# Editing an antibody Fv against a Leptospira helix-turn-helix protein

The target, a DNA-binding helix-turn-helix protein from Leptospira, possibly a single domain of it: MTHIHQVDISIPGESGKWKENMAIKKETIDRAIERRQHCLDTSESDRLLLIDYIREFVDSKRGNQRLLTNASGVPESRISNLIRGTGRPPGIESIVALAKIIQNLHKE

The starting Fv, with heavy and light variable domains: VH: QVQLKESGPGLVAPSQSLSITCTVSGFSLTDYNVHWVRQPPGKGLEWLGVIFLIGNTSYNSALMSRLSINRDNSKSQVFLKLNSLQTDDTAIYYCARPEFKPRPTILYWGQGTLVTVSA VL: DIQMTQSPASLSASVGETVTITCRASENIDDWLAWYQHKQGKSPQLLVYNADSLAEGVPSRFSGSGSGTQFSLKINSLQPEDFGSYYCQHGWNFPYTFGGGTKLEIK

The two are predicted to dock like this:
């Protein structure tokens, strides 16, 4: 189908406005649900991966847990709970921050 | 490249509140902590507090009832607020950023801003 | 909270001399100690971290030592640009605290 002027002749005001409003609202909700569902689906595997990363760092050298506490403000007891899988661990935002700190320590 | 710059009111009356803005560049506030330190005239450095990359804070014990630190990550700004000012709150106020490697140590300092608390 | 006791409070020395400033922590901080230089009209500058590691760009005439509760900053062959104030600071836990400072005057 070649390019045609029919797009110009369409009833753009009423029809285009109605269609855009309906499509944007529905697609906005659907995409928000899809993004949140994807986050839910990957959440546990990512969390376990980051916990393993943090554990390896803490276990690699005495004093690394204190380093993470000092850098992040996450209490040592919460880091211990995270690594052992016991008690009250830090939340996901703190886990991400701990991982970012470790990554920065390895940059050259 | 890493820069911090304090902007404060200059002169403030006692019993009022002090607000200082630290504007940062060359790094993200979600990746680094920002500390506040002050020096009263003729006296030593005094650590005031820190806002961590995750947004929680820790404060100087003597000042914590009057002190708060907040931030706006999208504007690259950190805010210091000190309430119920007294004349001995007159000081040069610094914001500063640590380097984490090999461990957290304050490395980059702003130029400082003088705040005078006077009736 | 951990108190940092710094001595002497002031010190006069001649160019070429060696000076030592000391800092005592009220509890064990292992090697979580930093030293800063603060010259009038300028921002503080990191000299030493981890008790004995020189920060980038700091002349080798500066050296730090100590661990636990006792720490020293030594300046060999003092230069005119070394005048100013010096502060120790612990990073062991929060709150951080500074020592009271040492004002170094060159004679």
């Amino acid at each position: 189908m070649t390019h045609i002027h029919q797009v110009d002749i369409s009833i753009p005001g009423e029809s285009g406005k109605w269609k855009e409003n309906m499509a944007i609202k529905k697609e906005t909700i659907d995409r928000a649900i899809e993004r949140r569902q994807h986050c839910l689906d990957t959440s546990e595997s990512d969390r376990l991966l980051l916990i393993d990363y943090i554990r390896e760092f803490v276990d690699s050298k005495r004093g690394n847990q204190r380093l993470l506490t000092n850098a992040s403000g996450v209490p040592e007891s919460r880091i211990s709970n995270l690594i052992r899988g016991t008690g009250r661990p830090p939340g996901i935002e703190s886990i991400v921050a701990l991982a970012k700190i470790i990554q920065n320590l390895h940059k050259e | 490249q890493v820069q911090l710059k304090e902007s404060g009111p200059g002169l403030v009356a006692p019993s009022q509140s002090l607000s200082i803005t630290c504007t940062v560049s060359g790094f993200s506030l979600t990746d680094y902590n920002v500390h506040w330190v002050r020096q009263p005239p003729g006296k030593g450095l005094e650590w005031l507090g820190v806002i961590f990359l995750i947004g929680n804070t820790s404060y100087n014990s003597a000042l914590m009832s009057r002190l708060s630190i907040n931030r706006d990550n999208s504007k690259s700004q950190v805010f210091l607020k000190l309430n119920s000012l007294q004349t001995d709150d007159t000081a040069i106020y610094y914001c500063a950023r640590p380097e984490f490697k090999p461990r957290p140590t304050i490395l980059y300092w702003g130029q400082g801003t003088l705040v005078t608390v006077s009736a | 909270d951990i108190q940092m006791t710094q001595s002497p409070a002031s010190l006069s020395a001649s160019v070429g001399e060696t000076v030592t400033i000391t800092c005592r922590a009220s509890e064990n901080i292992d090697d979580w100690l930093a030293w800063y230089q603060h010259k009038q009209g300028k921002s503080p500058q990191l000299l030493v971290y981890n008790a004995d590691s020189l920060a980038e760009g700091v002349p080798s005439r500066f050296s730090g030592s100590g661990s636990g509760t006792q720490f020293s900053l030594k300046i060999n062959s003092l230069q005119p640009e070394d005048f100013g104030s010096y502060y120790c600071q612990h990073g062991w836990n929060f709150p951080y605290t500074f020592g009271g400072g040492t004002k170094l005057e060159i004679k």

The site comprised the target's helical residues R66, L67 and N70 to S72, the adjoining loop at G73 and V74, a helical surface from E93 to H106, and the tail at K107 and E108. Numbering is sequential along each chain, with no antibody scheme applied. Binder residues are marked heavy or light, and unmarked residues are the target's.

All structures and outcomes here reflect a model's picture of the interface, and none came from an experiment. Each trial was built on and compared with the parent, the best design up to that point.

## 1. Heavy F52->D

Heavy F52->D, in CDR-H2, sharply lowered predicted affinity. The phenylalanine had rested against S72 and G73, where the helix gives way to a loop. With aspartate the complex could not be placed reliably, so its contacts were unknown. A small, charged group was probably a poor substitute for a ring covering this exposed backbone.

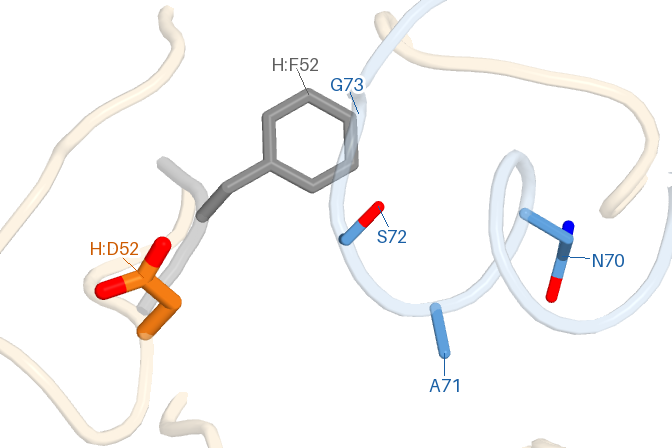
Heavy F52->D beside target N70, A71, S72 and G73, with the old side chain gray, the new one orange and target residues blue. Here and below, any dashes link polar atoms that lie close in one sampled model; the description keeps to bonds found in a majority of the models.

## 2. Heavy F52->Y

Heavy F52->Y gave a poorer predicted binder. Tyrosine still covered S72 and G73 and also reached A71. However, heavy L53 left S72, and heavy N56 and heavy K101 lost their hydrogen bonds to the backbones of G73 and K107. A ring seemed better tolerated than a charge, but the added hydroxyl may have displaced its neighbors.

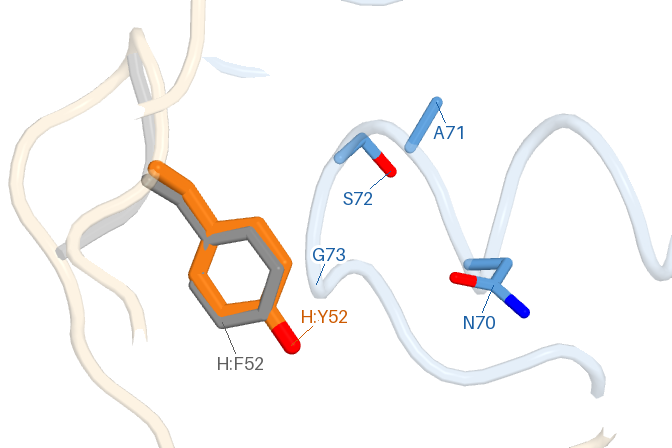
Heavy F52->Y with target A71, S72 and G73.

## 3. Light W32->R

Predicted affinity fell steeply with light W32->R, in CDR-L1. The tryptophan had lain across R66, L67 and N70, and the variant yielded no trustworthy binding arrangement. Losing that broad ring surface while bringing a positive charge toward R66 was a plausible cause.

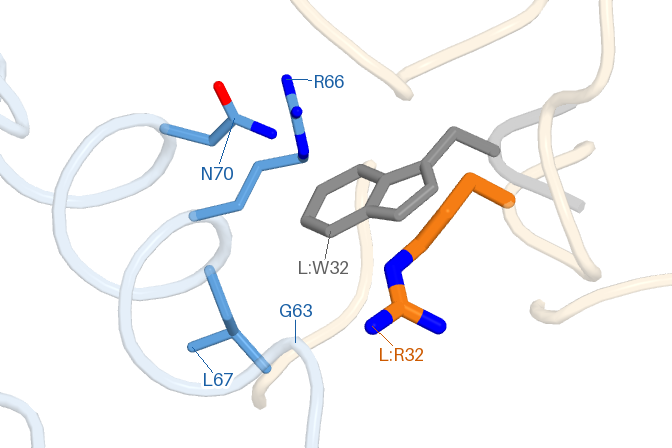
Light W32->R near target R66, L67 and N70.

## 4. Heavy D31->E

Heavy D31->E, in CDR-H1, left predicted affinity about the same. Aspartate had formed a salt bridge with K100, whereas the longer glutamate found no lasting partner. The backbone hydrogen bond from heavy T30 to K100 also disappeared, suggesting that these links contributed little in this parent.

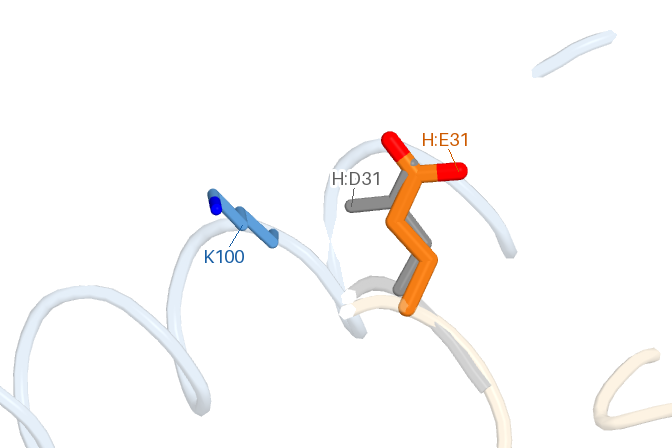
Heavy D31->E and target K100.

## 5. Heavy Y32->R

With heavy Y32->R, also in CDR-H1, predicted binding hardly moved. Tyrosine had only grazed N104, while arginine lay against it and formed a salt bridge with E108. Meanwhile heavy K101 lost its bonds to E108 and K107, and heavy L53 left S72. The new charge pair appeared merely to replace an existing one.

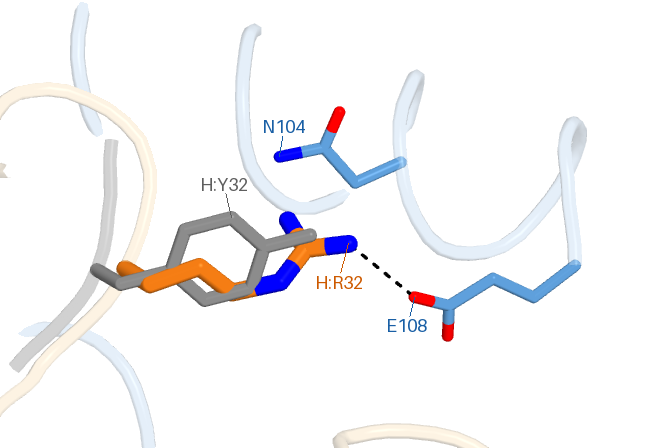
Heavy Y32->R with target N104 and E108.

## 6. Heavy R103->M

Heavy R103->M, in CDR-H3, produced a comparable predicted binder. Arginine had leaned on L67, and methionine did not hold that contact. Heavy F100 reached L67 instead, and the backbone of heavy D31 bonded to N104. These gains may have offset the contacts lost from heavy L53 to S72, heavy N56 to G73 and heavy K101 to K107.

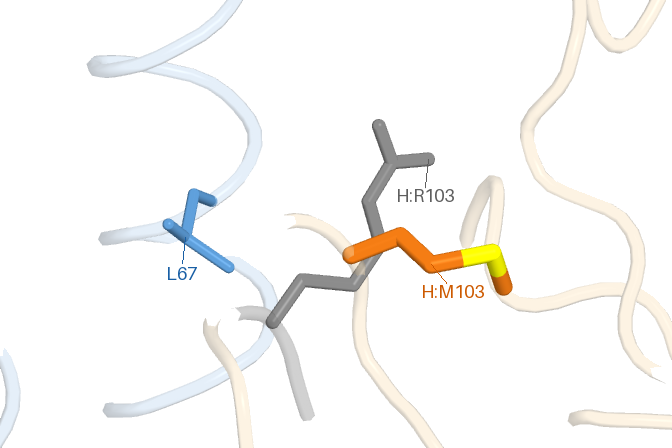
Heavy R103->M beside target L67.

## 7. Heavy I54->L

Heavy I54->L, in CDR-H2, gave a better predicted binder and became the parent. Isoleucine had only skimmed S72, V74, E93, S94 and A97, while leucine settled against E93, S94 and A97. Heavy N56 also moved its hydrogen bond from the backbone of G73 to that of S72. Leucine branches farther from the main chain, which probably let a side chain of the same size fit this helix more closely.

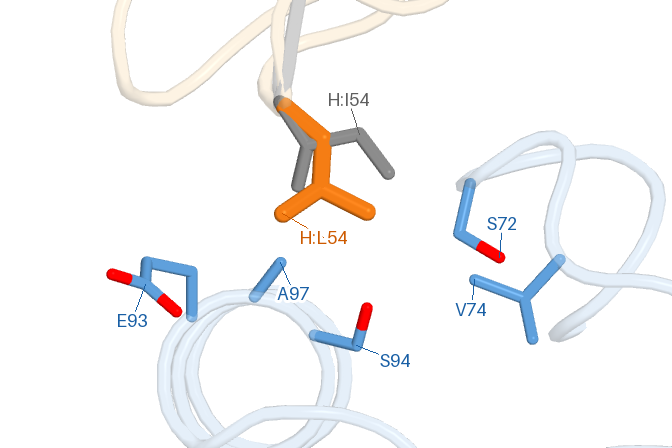
Heavy I54->L among target S72, V74, E93, S94 and A97.

## 8. Heavy K101->P

Heavy K101->P, in CDR-H3, was expected to reduce affinity. Lysine had touched L105, hydrogen-bonded to the backbone of K107 and paired with E108. Proline retained only L105, and heavy P104 lost L67 and A71. Besides removing the charged tip, proline's restricted backbone may have reshaped the loop.

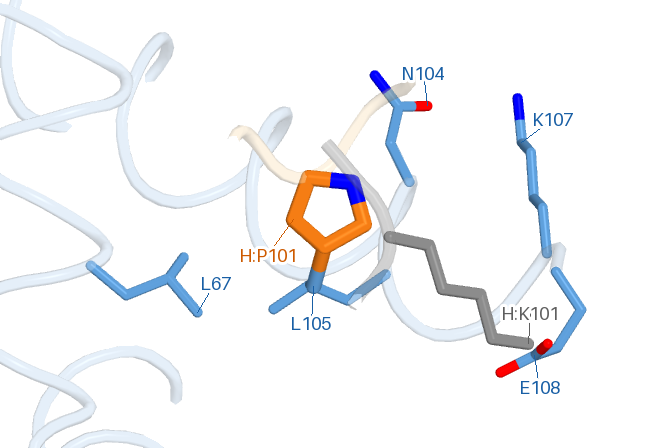
Heavy K101->P with target L105, K107 and E108.

## 9. Light F94->E

Light F94->E, in CDR-L3, made a much poorer predicted binder. The ring had sat against N70, and glutamate made no persistent contact. Heavy F100 gained I101 and heavy K101 leaned on E108, but heavy K101 lost its K107 bond, heavy P104 left L67, and heavy E99 came near the like-charged E108. Removing the ring seemed to unsettle the interface well beyond N70.

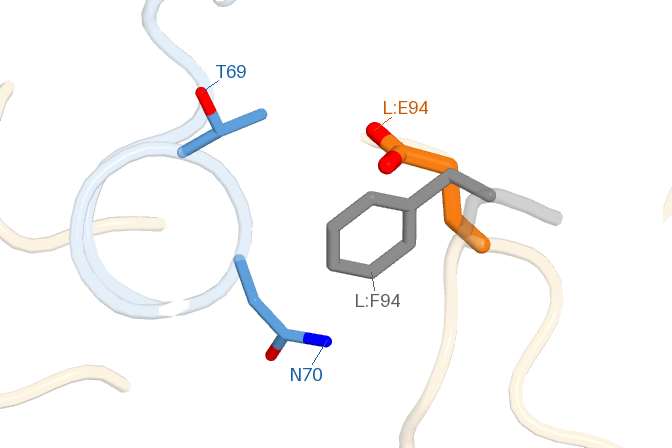
Light F94->E near target T69 and N70.

## 10. Light W92->F

Predicted affinity was essentially unchanged by light W92->F, in CDR-L3. Phenylalanine preserved both the side-chain contact and the backbone hydrogen bond with R66, so the smaller ring apparently sufficed. The salt bridge between heavy K101 and E108 vanished without evident cost.

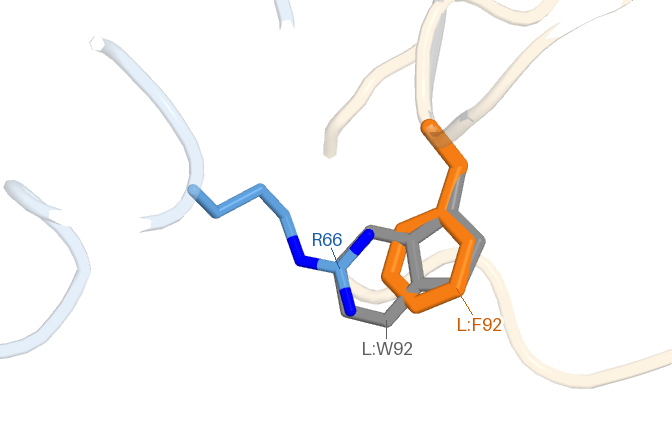
Light W92->F beside target R66.

## 11. Heavy N56->D

Predicted affinity fell with heavy N56->D, in CDR-H2. Asparagine had hydrogen-bonded to the backbone of S72, while aspartate did not stay in touch with the target. The likely reason was that an amide can donate a hydrogen bond to a backbone carbonyl and a carboxylate cannot. Elsewhere, heavy F100 gained I101 and heavy K101 lost its pairing with E108.

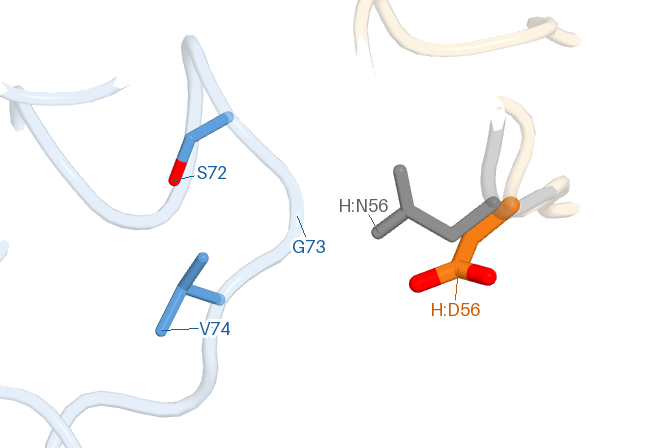
Heavy N56->D with target S72, G73 and V74.

## 12. Heavy L54->R

Heavy L54->R yielded a poorer predicted binder. Arginine still lay along E93 and S94 and added a hydrogen bond to S94, but it gave up A97 and formed no salt bridge with E93. Heavy L53 gained K100 and heavy F100 gained N104, while heavy K101 lost its E108 pairing. A snug nonpolar fit reaching A97 seemed worth more than the new polar bond.

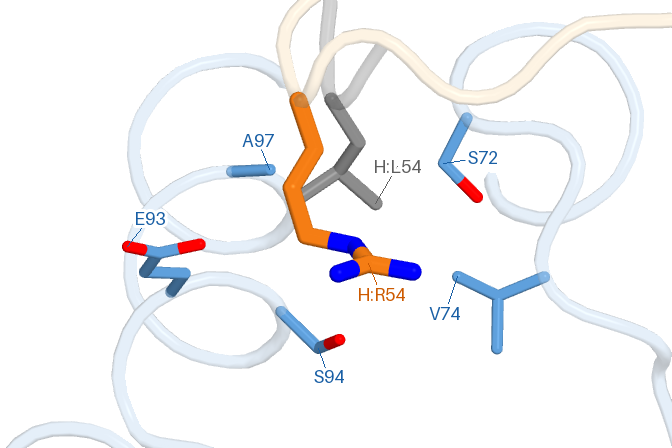
Heavy L54->R near target E93, S94 and A97.

## 13. Light Y96->R

Light Y96->R, in CDR-L3, was expected to enhance affinity, and it joined heavy L54 in the new parent. Tyrosine had scarcely reached N70, whereas arginine hydrogen-bonded to it. Heavy Y32 also settled against N104 and formed a hydrogen bond there, and heavy F100 contacted I101. The long, flexible donor probably suited N70 and may have helped seat the heavy chain too.

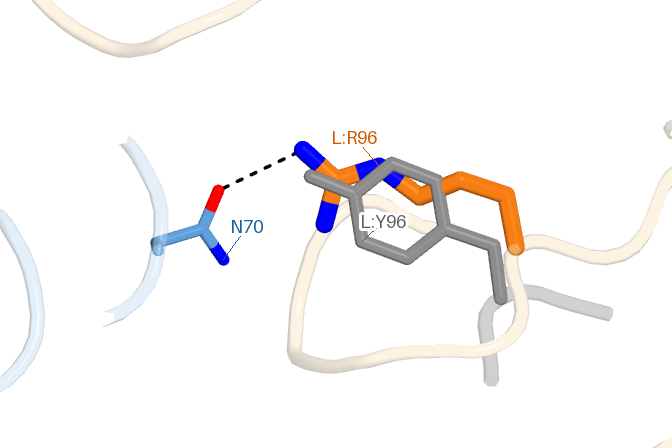
Light Y96->R beside target N70.

## 14. Heavy D31->Y

Heavy D31->Y lowered predicted affinity. The salt bridge with K100 gave way to ring contact with that lysine and a backbone hydrogen bond to N104. Heavy L53 gained K100 but left S72, heavy Y32 lost its N104 hydrogen bond, and heavy F100 left I101. Since glutamate had lost the salt bridge harmlessly in an earlier parent, disturbance by the bulky ring was the likelier explanation.

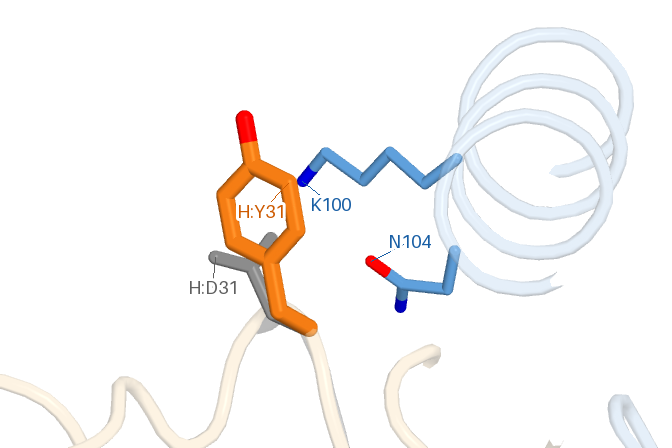
Heavy D31->Y with target K100 and N104.

## 15. Heavy P98->T

Heavy P98->T, at the base of CDR-H3, made no appreciable difference to predicted affinity. Neither residue engaged the target consistently, and the other contacts stayed as they were. The loop apparently did not depend on this proline for its shape.

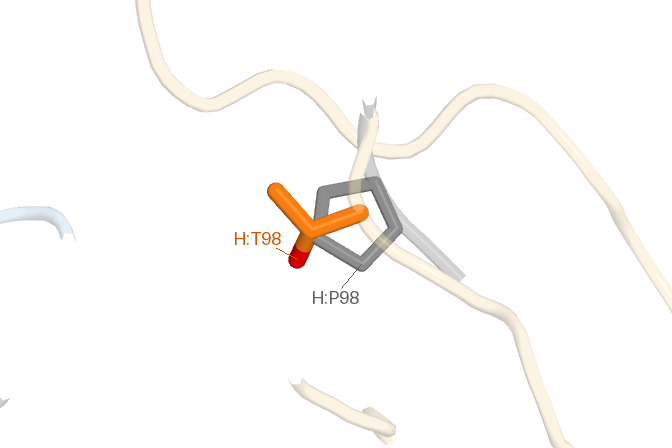
Heavy P98->T, with no target residue close enough to be drawn.

## 16. Heavy N33->I

The heavy N33->I variant, altered in CDR-H1, was a poorer predicted binder. Asparagine had hydrogen-bonded to the backbone of A71, while isoleucine only brushed N70 and A71. The backbones of heavy L53 and S72 bonded, and heavy F100 gained L67 and N70, but heavy T30, heavy Y32 and heavy F52 lost contacts with K100, N104 and A71, respectively. This position seemed to need a polar partner for the target's backbone.

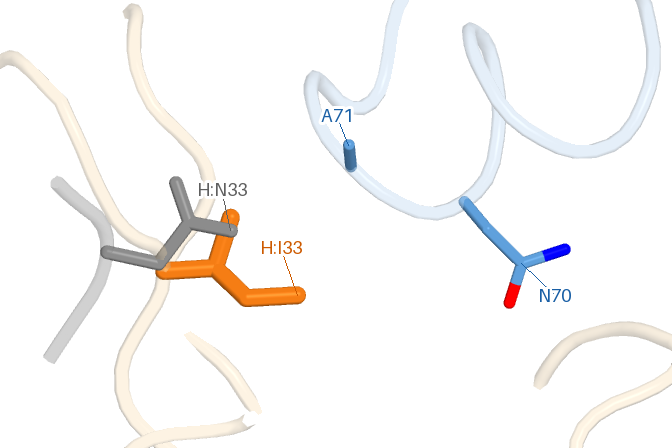
Heavy N33->I near target N70 and A71.

## 17. Heavy L53->W

Heavy L53->W, in CDR-H2, was expected to reduce affinity greatly. Leucine had nestled among S72, A97 and I101. Tryptophan kept A97 and I101 but exchanged S72 for K100. Heavy F100 shifted from I101 and N104 toward L67, and heavy P104 left A71. The indole was probably too large for the space between the helices and pushed CDR-H3 aside.

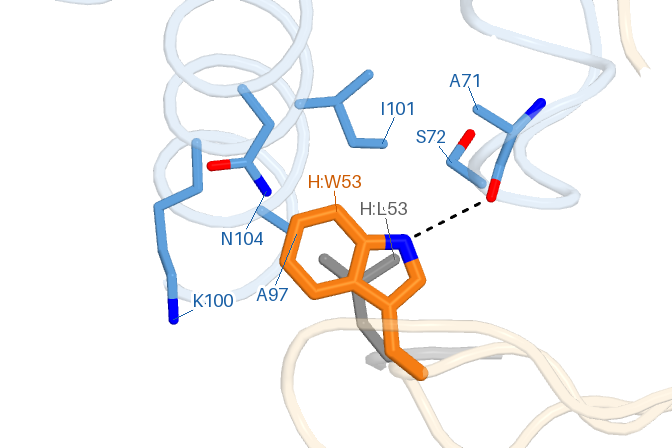
Heavy L53->W among target S72, A97, K100 and I101.

## 18. Light F94->L

Predicted affinity dropped heavily with light F94->L. Leucine failed to maintain the ring's contact with N70, the backbone of light G91 lost its hydrogen bond to N70, and heavy Y32 no longer lay against N104. With both a charged and a nonpolar replacement costly, the size and flat shape of phenylalanine appeared to matter beyond hydrophobicity alone.

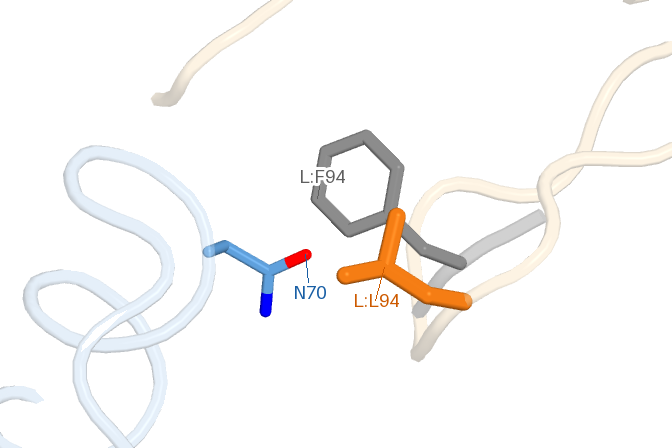
Light F94->L beside target N70.

## The final design

The best design carried heavy I54->L and light Y96->R. It was a far better predicted binder than the starting Fv, and its interface was modelled with confidence.

Its sequence: VH: QVQLKESGPGLVAPSQSLSITCTVSGFSLTDYNVHWVRQPPGKGLEWLGVIFLLGNTSYNSALMSRLSINRDNSKSQVFLKLNSLQTDDTAIYYCARPEFKPRPTILYWGQGTLVTVSA VL: DIQMTQSPASLSASVGETVTITCRASENIDDWLAWYQHKQGKSPQLLVYNADSLAEGVPSRFSGSGSGTQFSLKINSLQPEDFGSYYCQHGWNFPRTFGGGTKLEIK

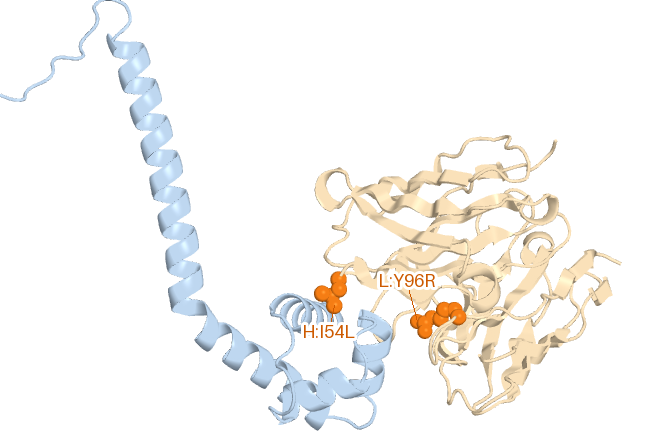
The whole final complex, with the target pale blue, the binder pale orange and the side chains that differ from the start as orange spheres.

## What the predictions favor

Around R66, L67 and N70, the predictions favored aromatic cover combined with hydrogen bonds. Light W32 and light F94 supplied the cover, and light 92 accepted either tryptophan or phenylalanine. N70 drew hydrogen bonds from light R96 and the backbones of light G91 and light W92.

At A71 to G73, they favored a plain phenyl ring at heavy 52, with neutral amides at heavy 33 and heavy 56 bonding to the target's backbone. The surface at E93, S94, A97 and I101 suited leucines at heavy 53 and heavy 54. Heavy F100 and heavy P104 added nonpolar contact, though neither was varied, and heavy Y32 engaged N104. Lysine was preferred to proline at heavy 101, beside L105 and K107. The salt bridges to K100 and E108 seemed less important, since each could be lost with little predicted change.

The predictions argued against replacing the rings at heavy 52, light 32 or light 94 with charged residues, and against leucine at light 94 or tyrosine at heavy 52. They also disfavored large aromatics at heavy 31 and heavy 53, arginine at heavy 54, and loss of the amides at heavy 33 and heavy 56. Both gains came from turning a glancing contact into a close fit or a hydrogen bond while the main anchors stayed in place.